# Reading a minibinder interface with a bacterial Pleckstrin homology domain

The target is a bacterial Pleckstrin homology domain-containing protein from Lactobacillaceae.

Target sequence: MYNQITITPTELIVSPAGLDRLWAMKGAIRVPWRHVTGIFRDQGAFEERKGFRLPGTAIPGLYYAGSFFYDGQRRFYNVRRNSPIVVITLINEGYDRLILSVENPATVIERVTGHLLNEA

Starting binder: FFERRFTFRFGSEEDRERFRERLRETVEELRRRGVSEELIEAVRAFFEIVEAIALDYADEKPVAFYIFRFPQ

Structure prediction before any mutation:
């Protein structure tokens, strides 16, 4: 189960598998490109301290989904153990970071980074 | 909105039966509250995702913690 990342001329769109149906009021996470500050692969994000859970779920050691608050930051996780994980950093959004399991992290990072360089 | 919180252990067939019974109960409650069938199907899909993950690691006897919020 992997998050889908869609790149448009104006926005980065994150469609969490399964979770967007549960949170019918929110749908996909849509971020204008000027609010995206970076992306990197970080397998350590699965093991990191996450703070307290707002709405969402946890299966400790296996799966974390939803909103977490830690160290003054709001972070969206949708990650499972033994998966490639990317971190997307944001400004001026409801989340400071999106931490996501993705199928092809190198491809996602290349596409997002390419767009950020063109916005520069 | 209203909240529901759940804790489930996974490690036996009885645990799986309790999990599925709780899903049925949750669906019935959501229907009584007038929640749309679209949102109810999202709840089913989420329970199925969690069950699949937990069963892949059943020997570790995982515990799932849920907090759901639904619109009123």
């Amino acid at each position: 189960m992997y998050n889908q990342i869609t790149i448009t001329p104006t926005e980065l769109i994150v469609s969490p598998a399964g979770l967007d149906r549960l949170w019918a009021m929110k749908g996909a996470i849509r971020v204008p490109w000027r609010h995206v500050t970076g992306i990197f692969r970080d397998q350590g994000a699965f093991e990191e301290r996450k703070g307290f859970r707002l709405p969402g779920t946890a299966i400790p050691g296996l799966y974390y989904a939803g909103s977490f608050f830690y160290d003054g930051q709001r972070r969206f996780y949708n990650v499972r153990r033994n998966s490639p994980i990317v971190v997307i950093t944001l400004i001026n959004e409801g989340y400071d970071r999106l931490i996501l399991s993705v199928e092809n992290p190198a491809t996602v990072i290349e596409r997002v980074t390419g767009h950020l360089l063109n916005e520069a | 909105f209203f909240e529901r919180r759940f804790t489930f252990r996974f490690g036996s067939e009885e645990d799986r039966e309790r999990f599925r019974e709780r899903l049925r109960e949750t669906v019935e409650e959501l229907r009584r509250r007038g929640v749309s069938e679209e949102l109810i199907e999202a709840v089913r899909a989420f329970f199925e995702i969690v069950e699949a993950i937990a069963l892949d690691y059943a020997d570790e006897k995982p515990v799932a913690f849920y907090i759901f919020r639904f619109p009123q």

Every structure and every effect on binding described here comes from computation, not experiment.

## The binder's second strand and tail

P71W, in the loop that ends the binder, is predicted to be harmful. Pro71 rests against the target's Met25, whereas the tryptophan variant cannot be placed on the target with confidence. The bulky ring may fit poorly, or the tail may need proline's stiffness. The starting design remains the current lead.

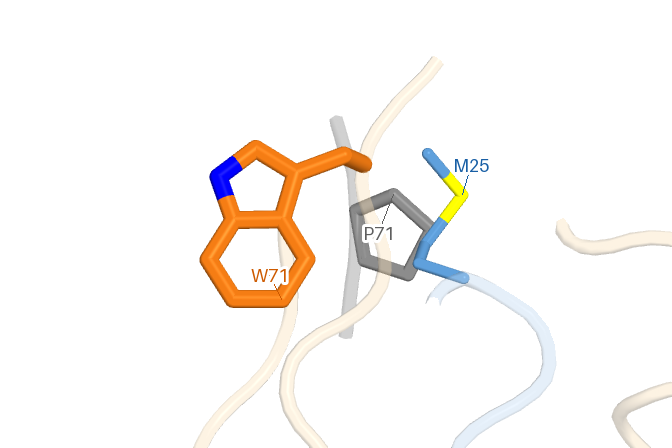
P71W overlaid on the earlier pose near target Met25, with the old side chain gray, the new one orange and target residues blue. These views use one predicted model apiece and draw its polar contacts as dashes; the discussion ignores those that don't recur across predictions.

With I67H, in the second strand, predicted affinity rises. Ile67 touches the target's Arg53 and Pro55 and makes a backbone hydrogen bond to Gly56. His67 keeps all but the Arg53 contact, and binder Val50 now reaches target Thr57. A more polar side chain may suit this strand edge, though the contacts do not settle the cause. This variant becomes the current lead.

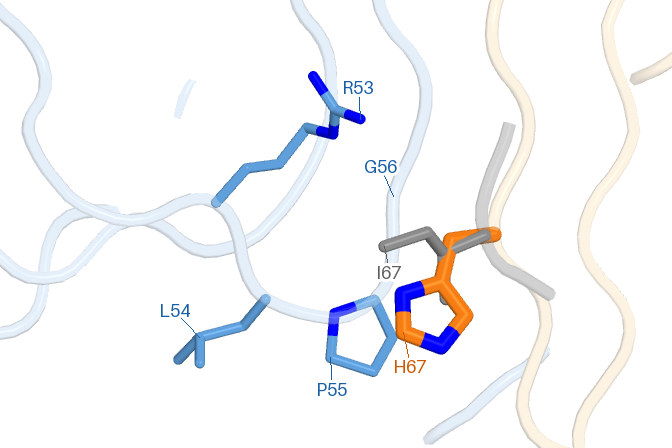
I67H beside target Arg53, Leu54, Pro55 and Gly56.

F65P, in the same strand, is predicted to destabilize the complex severely. Phe65 pairs its backbone with the target's Ala58 and leans on Pro60. Proline lacks an amide hydrogen and fits strands poorly, so it probably disrupts that pairing, although the variant yields no reliable model to check.

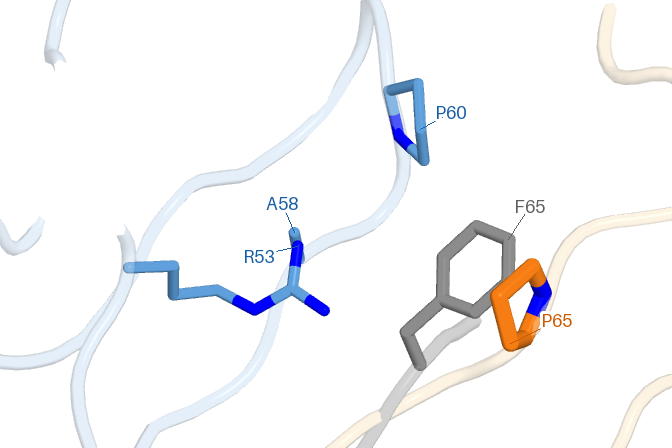
F65P overlaid on the earlier pose, with target Arg53, Ala58 and Pro60.

One position earlier, A64F is predicted to be strongly deleterious. The methyl group of Ala64 sits against the target's Ile59, and with phenylalanine the binder's placement becomes uncertain. There may simply be no room for a ring.

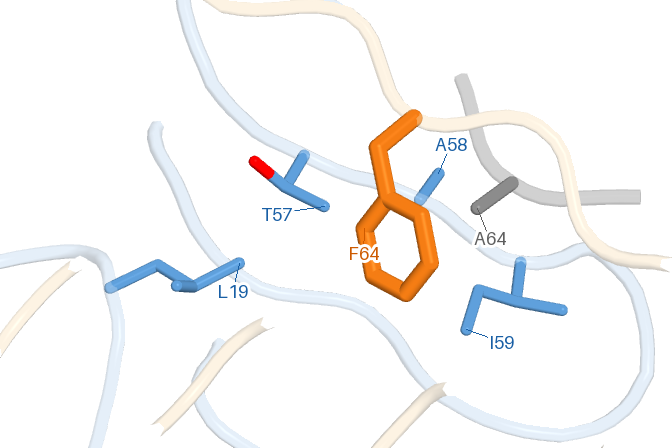
A64F among target Leu19, Thr57, Ala58 and Ile59.

## The binder's second helix

When V43I and F46Y are made together in the second helix, predicted affinity falls sharply. In the current lead, Val43 touches target Leu22, while Phe46 lies among target Gly18, Leu19, Leu22, Thr57 and Tyr63. Both edits add bulk and could crowd this patch, but the resulting model is unreliable and neither edit can be blamed alone.

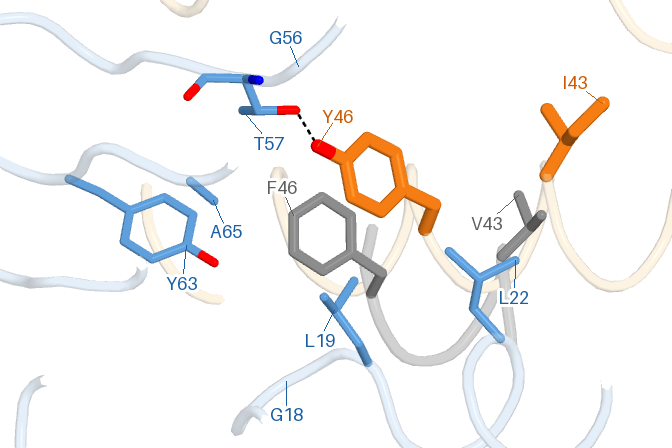
V43I and F46Y with target residues including Leu19, Leu22, Thr57 and Tyr63.

L39Y and D56E, toward opposite ends of the helix, are together predicted to be beneficial. Leu39 contacts the target's Leu22, whereas Tyr39 only grazes Met25. Asp56 scarcely reaches target Arg80, but Glu56, one methylene longer, forms a salt bridge with it. Binder Ile49 also gains contact with target Gly18. The salt bridge is a plausible contributor, though the edits are not separated here. Both pass into the current lead.

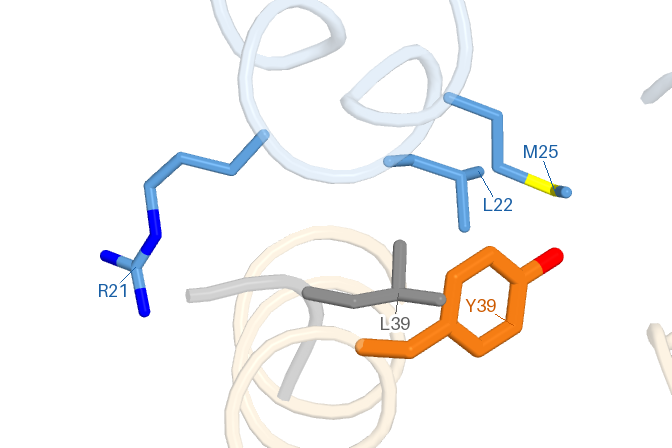
L39Y near target Arg21, Leu22 and Met25.

F46D, in the middle of the helix, is predicted to be neutral and is not kept. The ring's contacts with target Leu22 and Thr57 give way to a Leu19 contact and a hydrogen bond to Thr57. Elsewhere, binder Ile53 gains target Leu62 and binder Val50 loses Thr57. The new hydrogen bond may offset the lost hydrophobic surface.

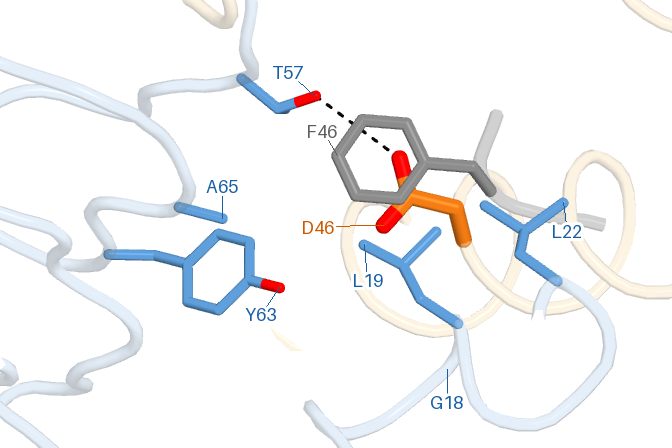
F46D with target residues including Leu19, Leu22, Thr57 and Tyr63.

## Where helix and strand meet the target's sheet

Combining E56D in the helix with R69I in the strand is predicted to destabilize the complex. Returning to aspartate reduces the salt bridge with target Arg80 to a marginal contact. Ile69 keeps arginine's contact with target Pro55 and adds Leu54, while binder His67 loses Pro55. Either edit could be responsible on this evidence, and neither is kept.

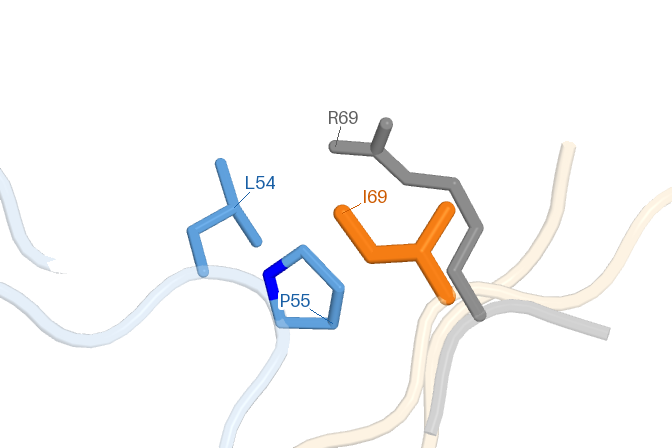
R69I beside target Leu54 and Pro55.

Y66L, in the second strand, is predicted to stabilize the complex greatly, and it joins the current lead. Tyrosine and leucine both touch the target's Thr57. Binder Ile53 gains target Arg80, while binder Val50 loses target Thr57 and Tyr63. These shifts do not explain so large an effect, but the smaller leucine may let helix and strand settle better against the target.

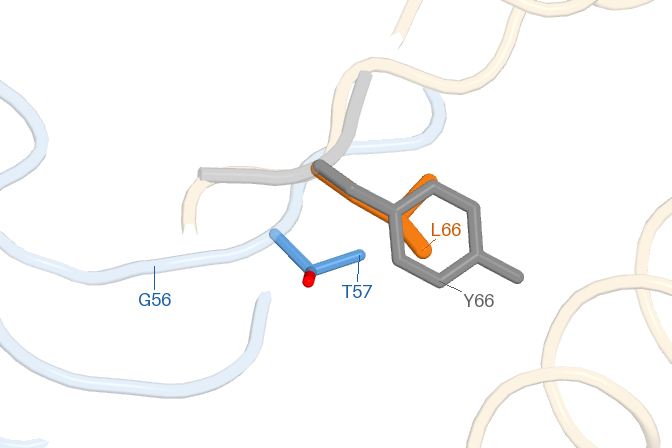
Y66L next to target Gly56 and Thr57.

Made alone, R69I is predicted to be harmless but brings no gain, so Arg69 stays. Either side chain contacts the target's Pro55, which suggests that the positive charge is dispensable. The result also points to E56D as the costly half of the earlier pair, although the current lead has changed in between.

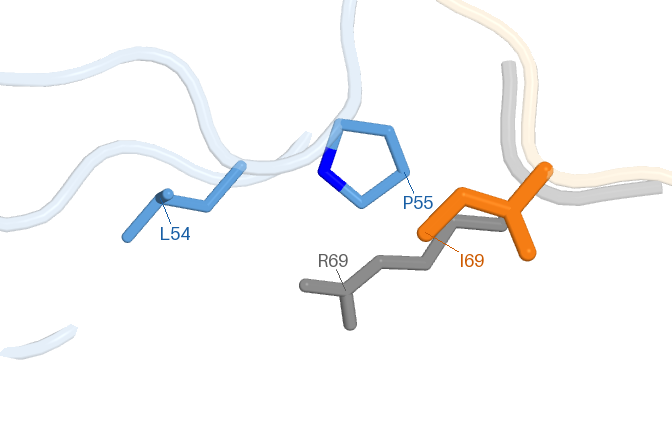
R69I with target Leu54 and Pro55.

Predicted affinity falls with the strand edit F65E. Glu65 preserves the backbone hydrogen bond to target Ala58 but loses the ring's contacts with Arg53 and Pro60. This position therefore seems to contribute through its side chain as well as its backbone.

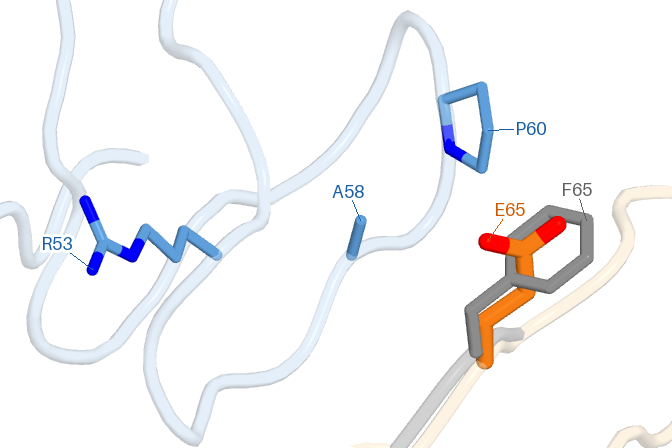
F65E near target Arg53, Ala58 and Pro60.

## Around the target's Leu22, Ile59 and Leu62

Y39F in the helix and A64L in the strand are jointly predicted to be very harmful. Phe39 retains tyrosine's contacts with target Leu22 and Met25 and adds Arg21, and Leu64 still meets target Ile59. However, binder Ile49 loses target Gly18 and binder Val50 loses Ile59. Leucine may wedge the helix away, which would agree with A64F, but a cost from Y39F cannot be excluded.

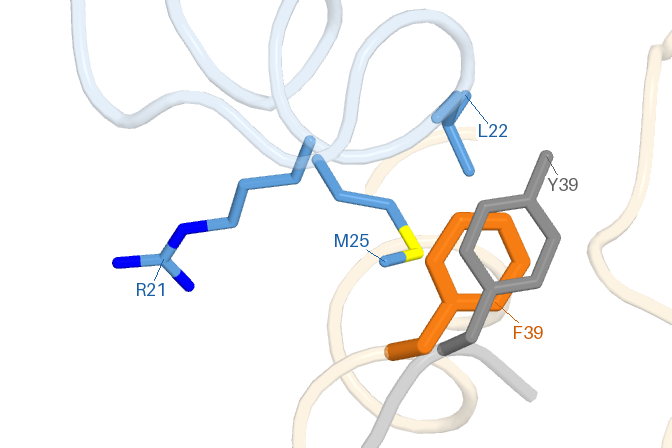
Y39F beside target Arg21, Leu22 and Met25.

P62G, in the loop joining helix to strand, makes predicted affinity fall steeply. Pro62 lies against the target's Leu62, and the glycine variant has no trustworthy bound arrangement. Glycine removes the ring and frees the backbone, so it may cost both a hydrophobic contact and the loop's shape.

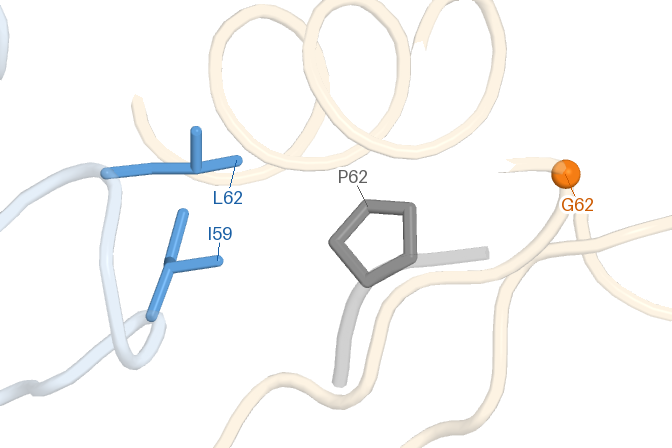
P62G overlaid on the earlier pose, near target Ile59 and Leu62.

In the strand, A64K is predicted to be highly deleterious. Alanine fits against target Ile59, but with lysine the complex cannot be modelled confidently. A long, charged side chain probably suits neither the space nor its hydrophobic neighbor.

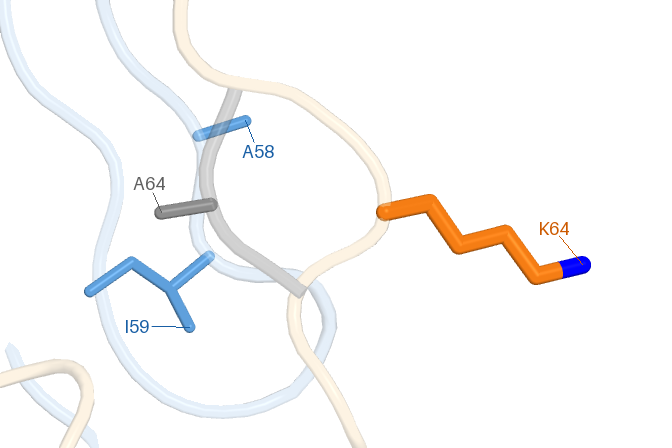
A64K overlaid on the earlier pose, beside target Ala58 and Ile59.

The helix edit I53A is predicted to be harmful. Ile53 nestles against target Ile59, Tyr63 and Arg80, whereas alanine only brushes Ile59, Leu62 and Tyr63. Binder Ile49 trades target Gly18 for Tyr63, and binder Val50 loses Ile59. A new salt bridge from binder Glu38 to target Arg21 and a hydrogen bond from binder Tyr57 to target Asn82 apparently fail to repay the lost hydrophobic packing.

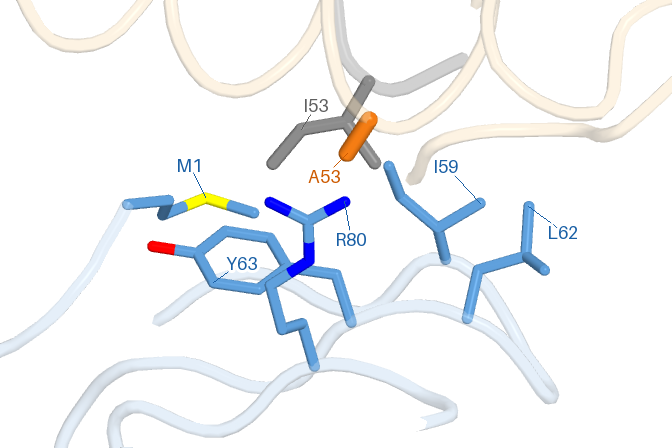
I53A among target Met1, Ile59, Leu62, Tyr63 and Arg80.

## The rim and center of the interface

Y39D in the helix and R69E in the strand are together predicted to destabilize the complex greatly. Asp39 exchanges tyrosine's contacts with target Leu22 and Met25 for a salt bridge to Lys26, and Glu69 exchanges target Pro55 for a salt bridge to Arg53. Binder Glu48 also pairs with target Arg21 and binder Ile49 gains contacts, but the binder's Ala42, Phe46 and Ile53 lose target Arg21, Tyr63 and Arg80, respectively. Exposed salt bridges compete with water and may be worth less than the packing they replace. Each edit's share is unknown.

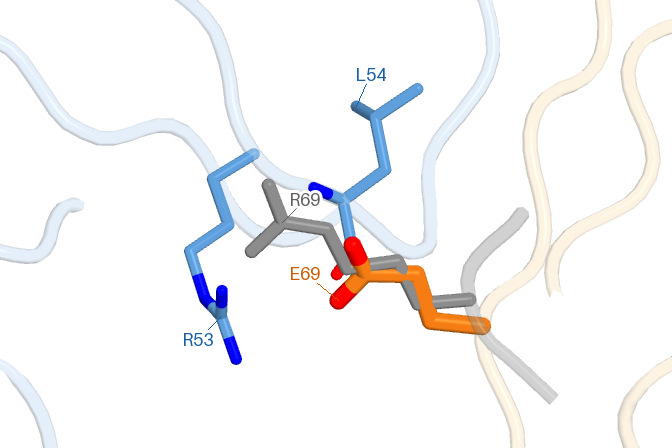
R69E near target Arg53 and Leu54, with the old binder overlaid on the new pose.

With V50H, midway along the helix, predicted affinity falls. Val50 touches target Ile59. His50 keeps that contact, adds Tyr63 and hydrogen-bonds to Thr57, while binder Phe46 loses Tyr63. Burying a larger, polar ring may cost more than its extra contacts return.

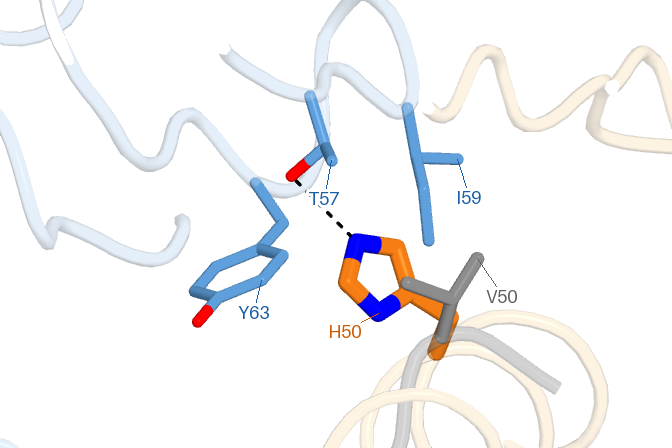
V50H with target Thr57, Ile59 and Tyr63.

A64Y, in the strand, is predicted to be severely deleterious. The modelled fit of alanine against target Ile59 gives way to an uncertain placement of the binder. As with phenylalanine and lysine, excess size is the simplest inference.

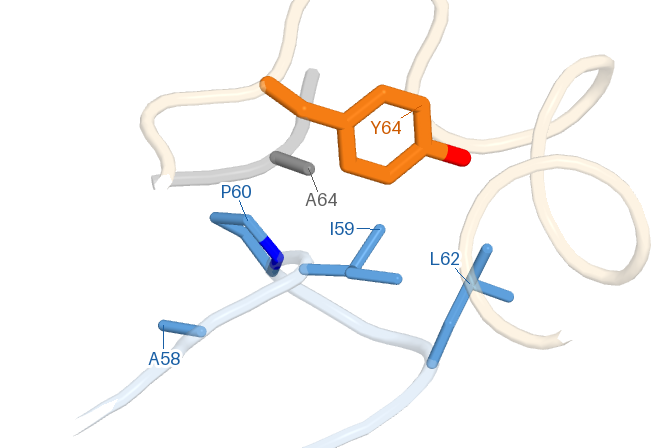
A64Y overlaid on the earlier pose, with target Ala58, Ile59, Pro60 and Leu62.

## What this target wants from a binder

The best design in the series carries I67H, L39Y, D56E and Y66L. Its predicted affinity is far above that of the starting binder, and its interface is modelled with confidence.

Final binder: FFERRFTFRFGSEEDRERFRERLRETVEELRRRGVSEEYIEAVRAFFEIVEAIALEYADEKPVAFLHFRFPQ

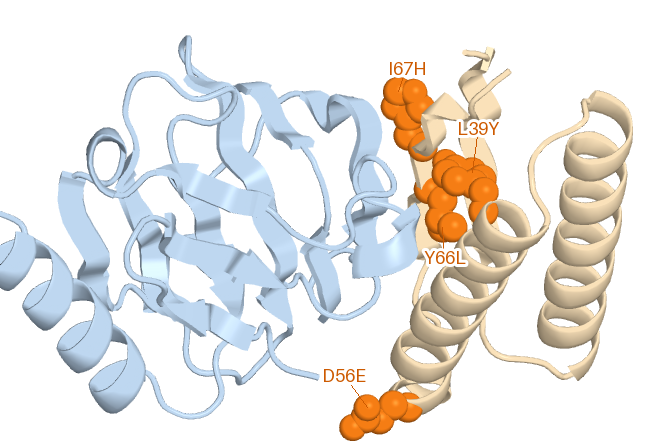
The whole final complex, with the target pale blue, the binder pale orange and side chains that differ from the start as orange spheres.

The predictions favor a binder strand that pairs with target Ala58 and Gly56 through the backbone of positions 65 and 67. Along that strand they prefer a tiny side chain at 64, phenylalanine at 65, leucine over tyrosine at 66 and histidine over isoleucine at 67, with prolines kept at 62 and 71 in the flanking loops. Position 69 accepts arginine or isoleucine.

On the binder's helix, they favor aliphatic Val50 and Ile53 against target Ile59, and Tyr39 together with a Glu56 long enough to reach target Arg80. Position 46 tolerates either phenylalanine or a hydrogen-bonding aspartate.

The predictions argue against bulk at 64, proline or glutamate at 65, glycine at 62, tryptophan at 71, histidine at 50 and alanine at 53. They also disfavor enlarging 43 and 46 together, or making both 39 and 69 acidic. Overall, they favor polar contacts that leave the strand pairing and the close hydrophobic fit around target Ile59 intact.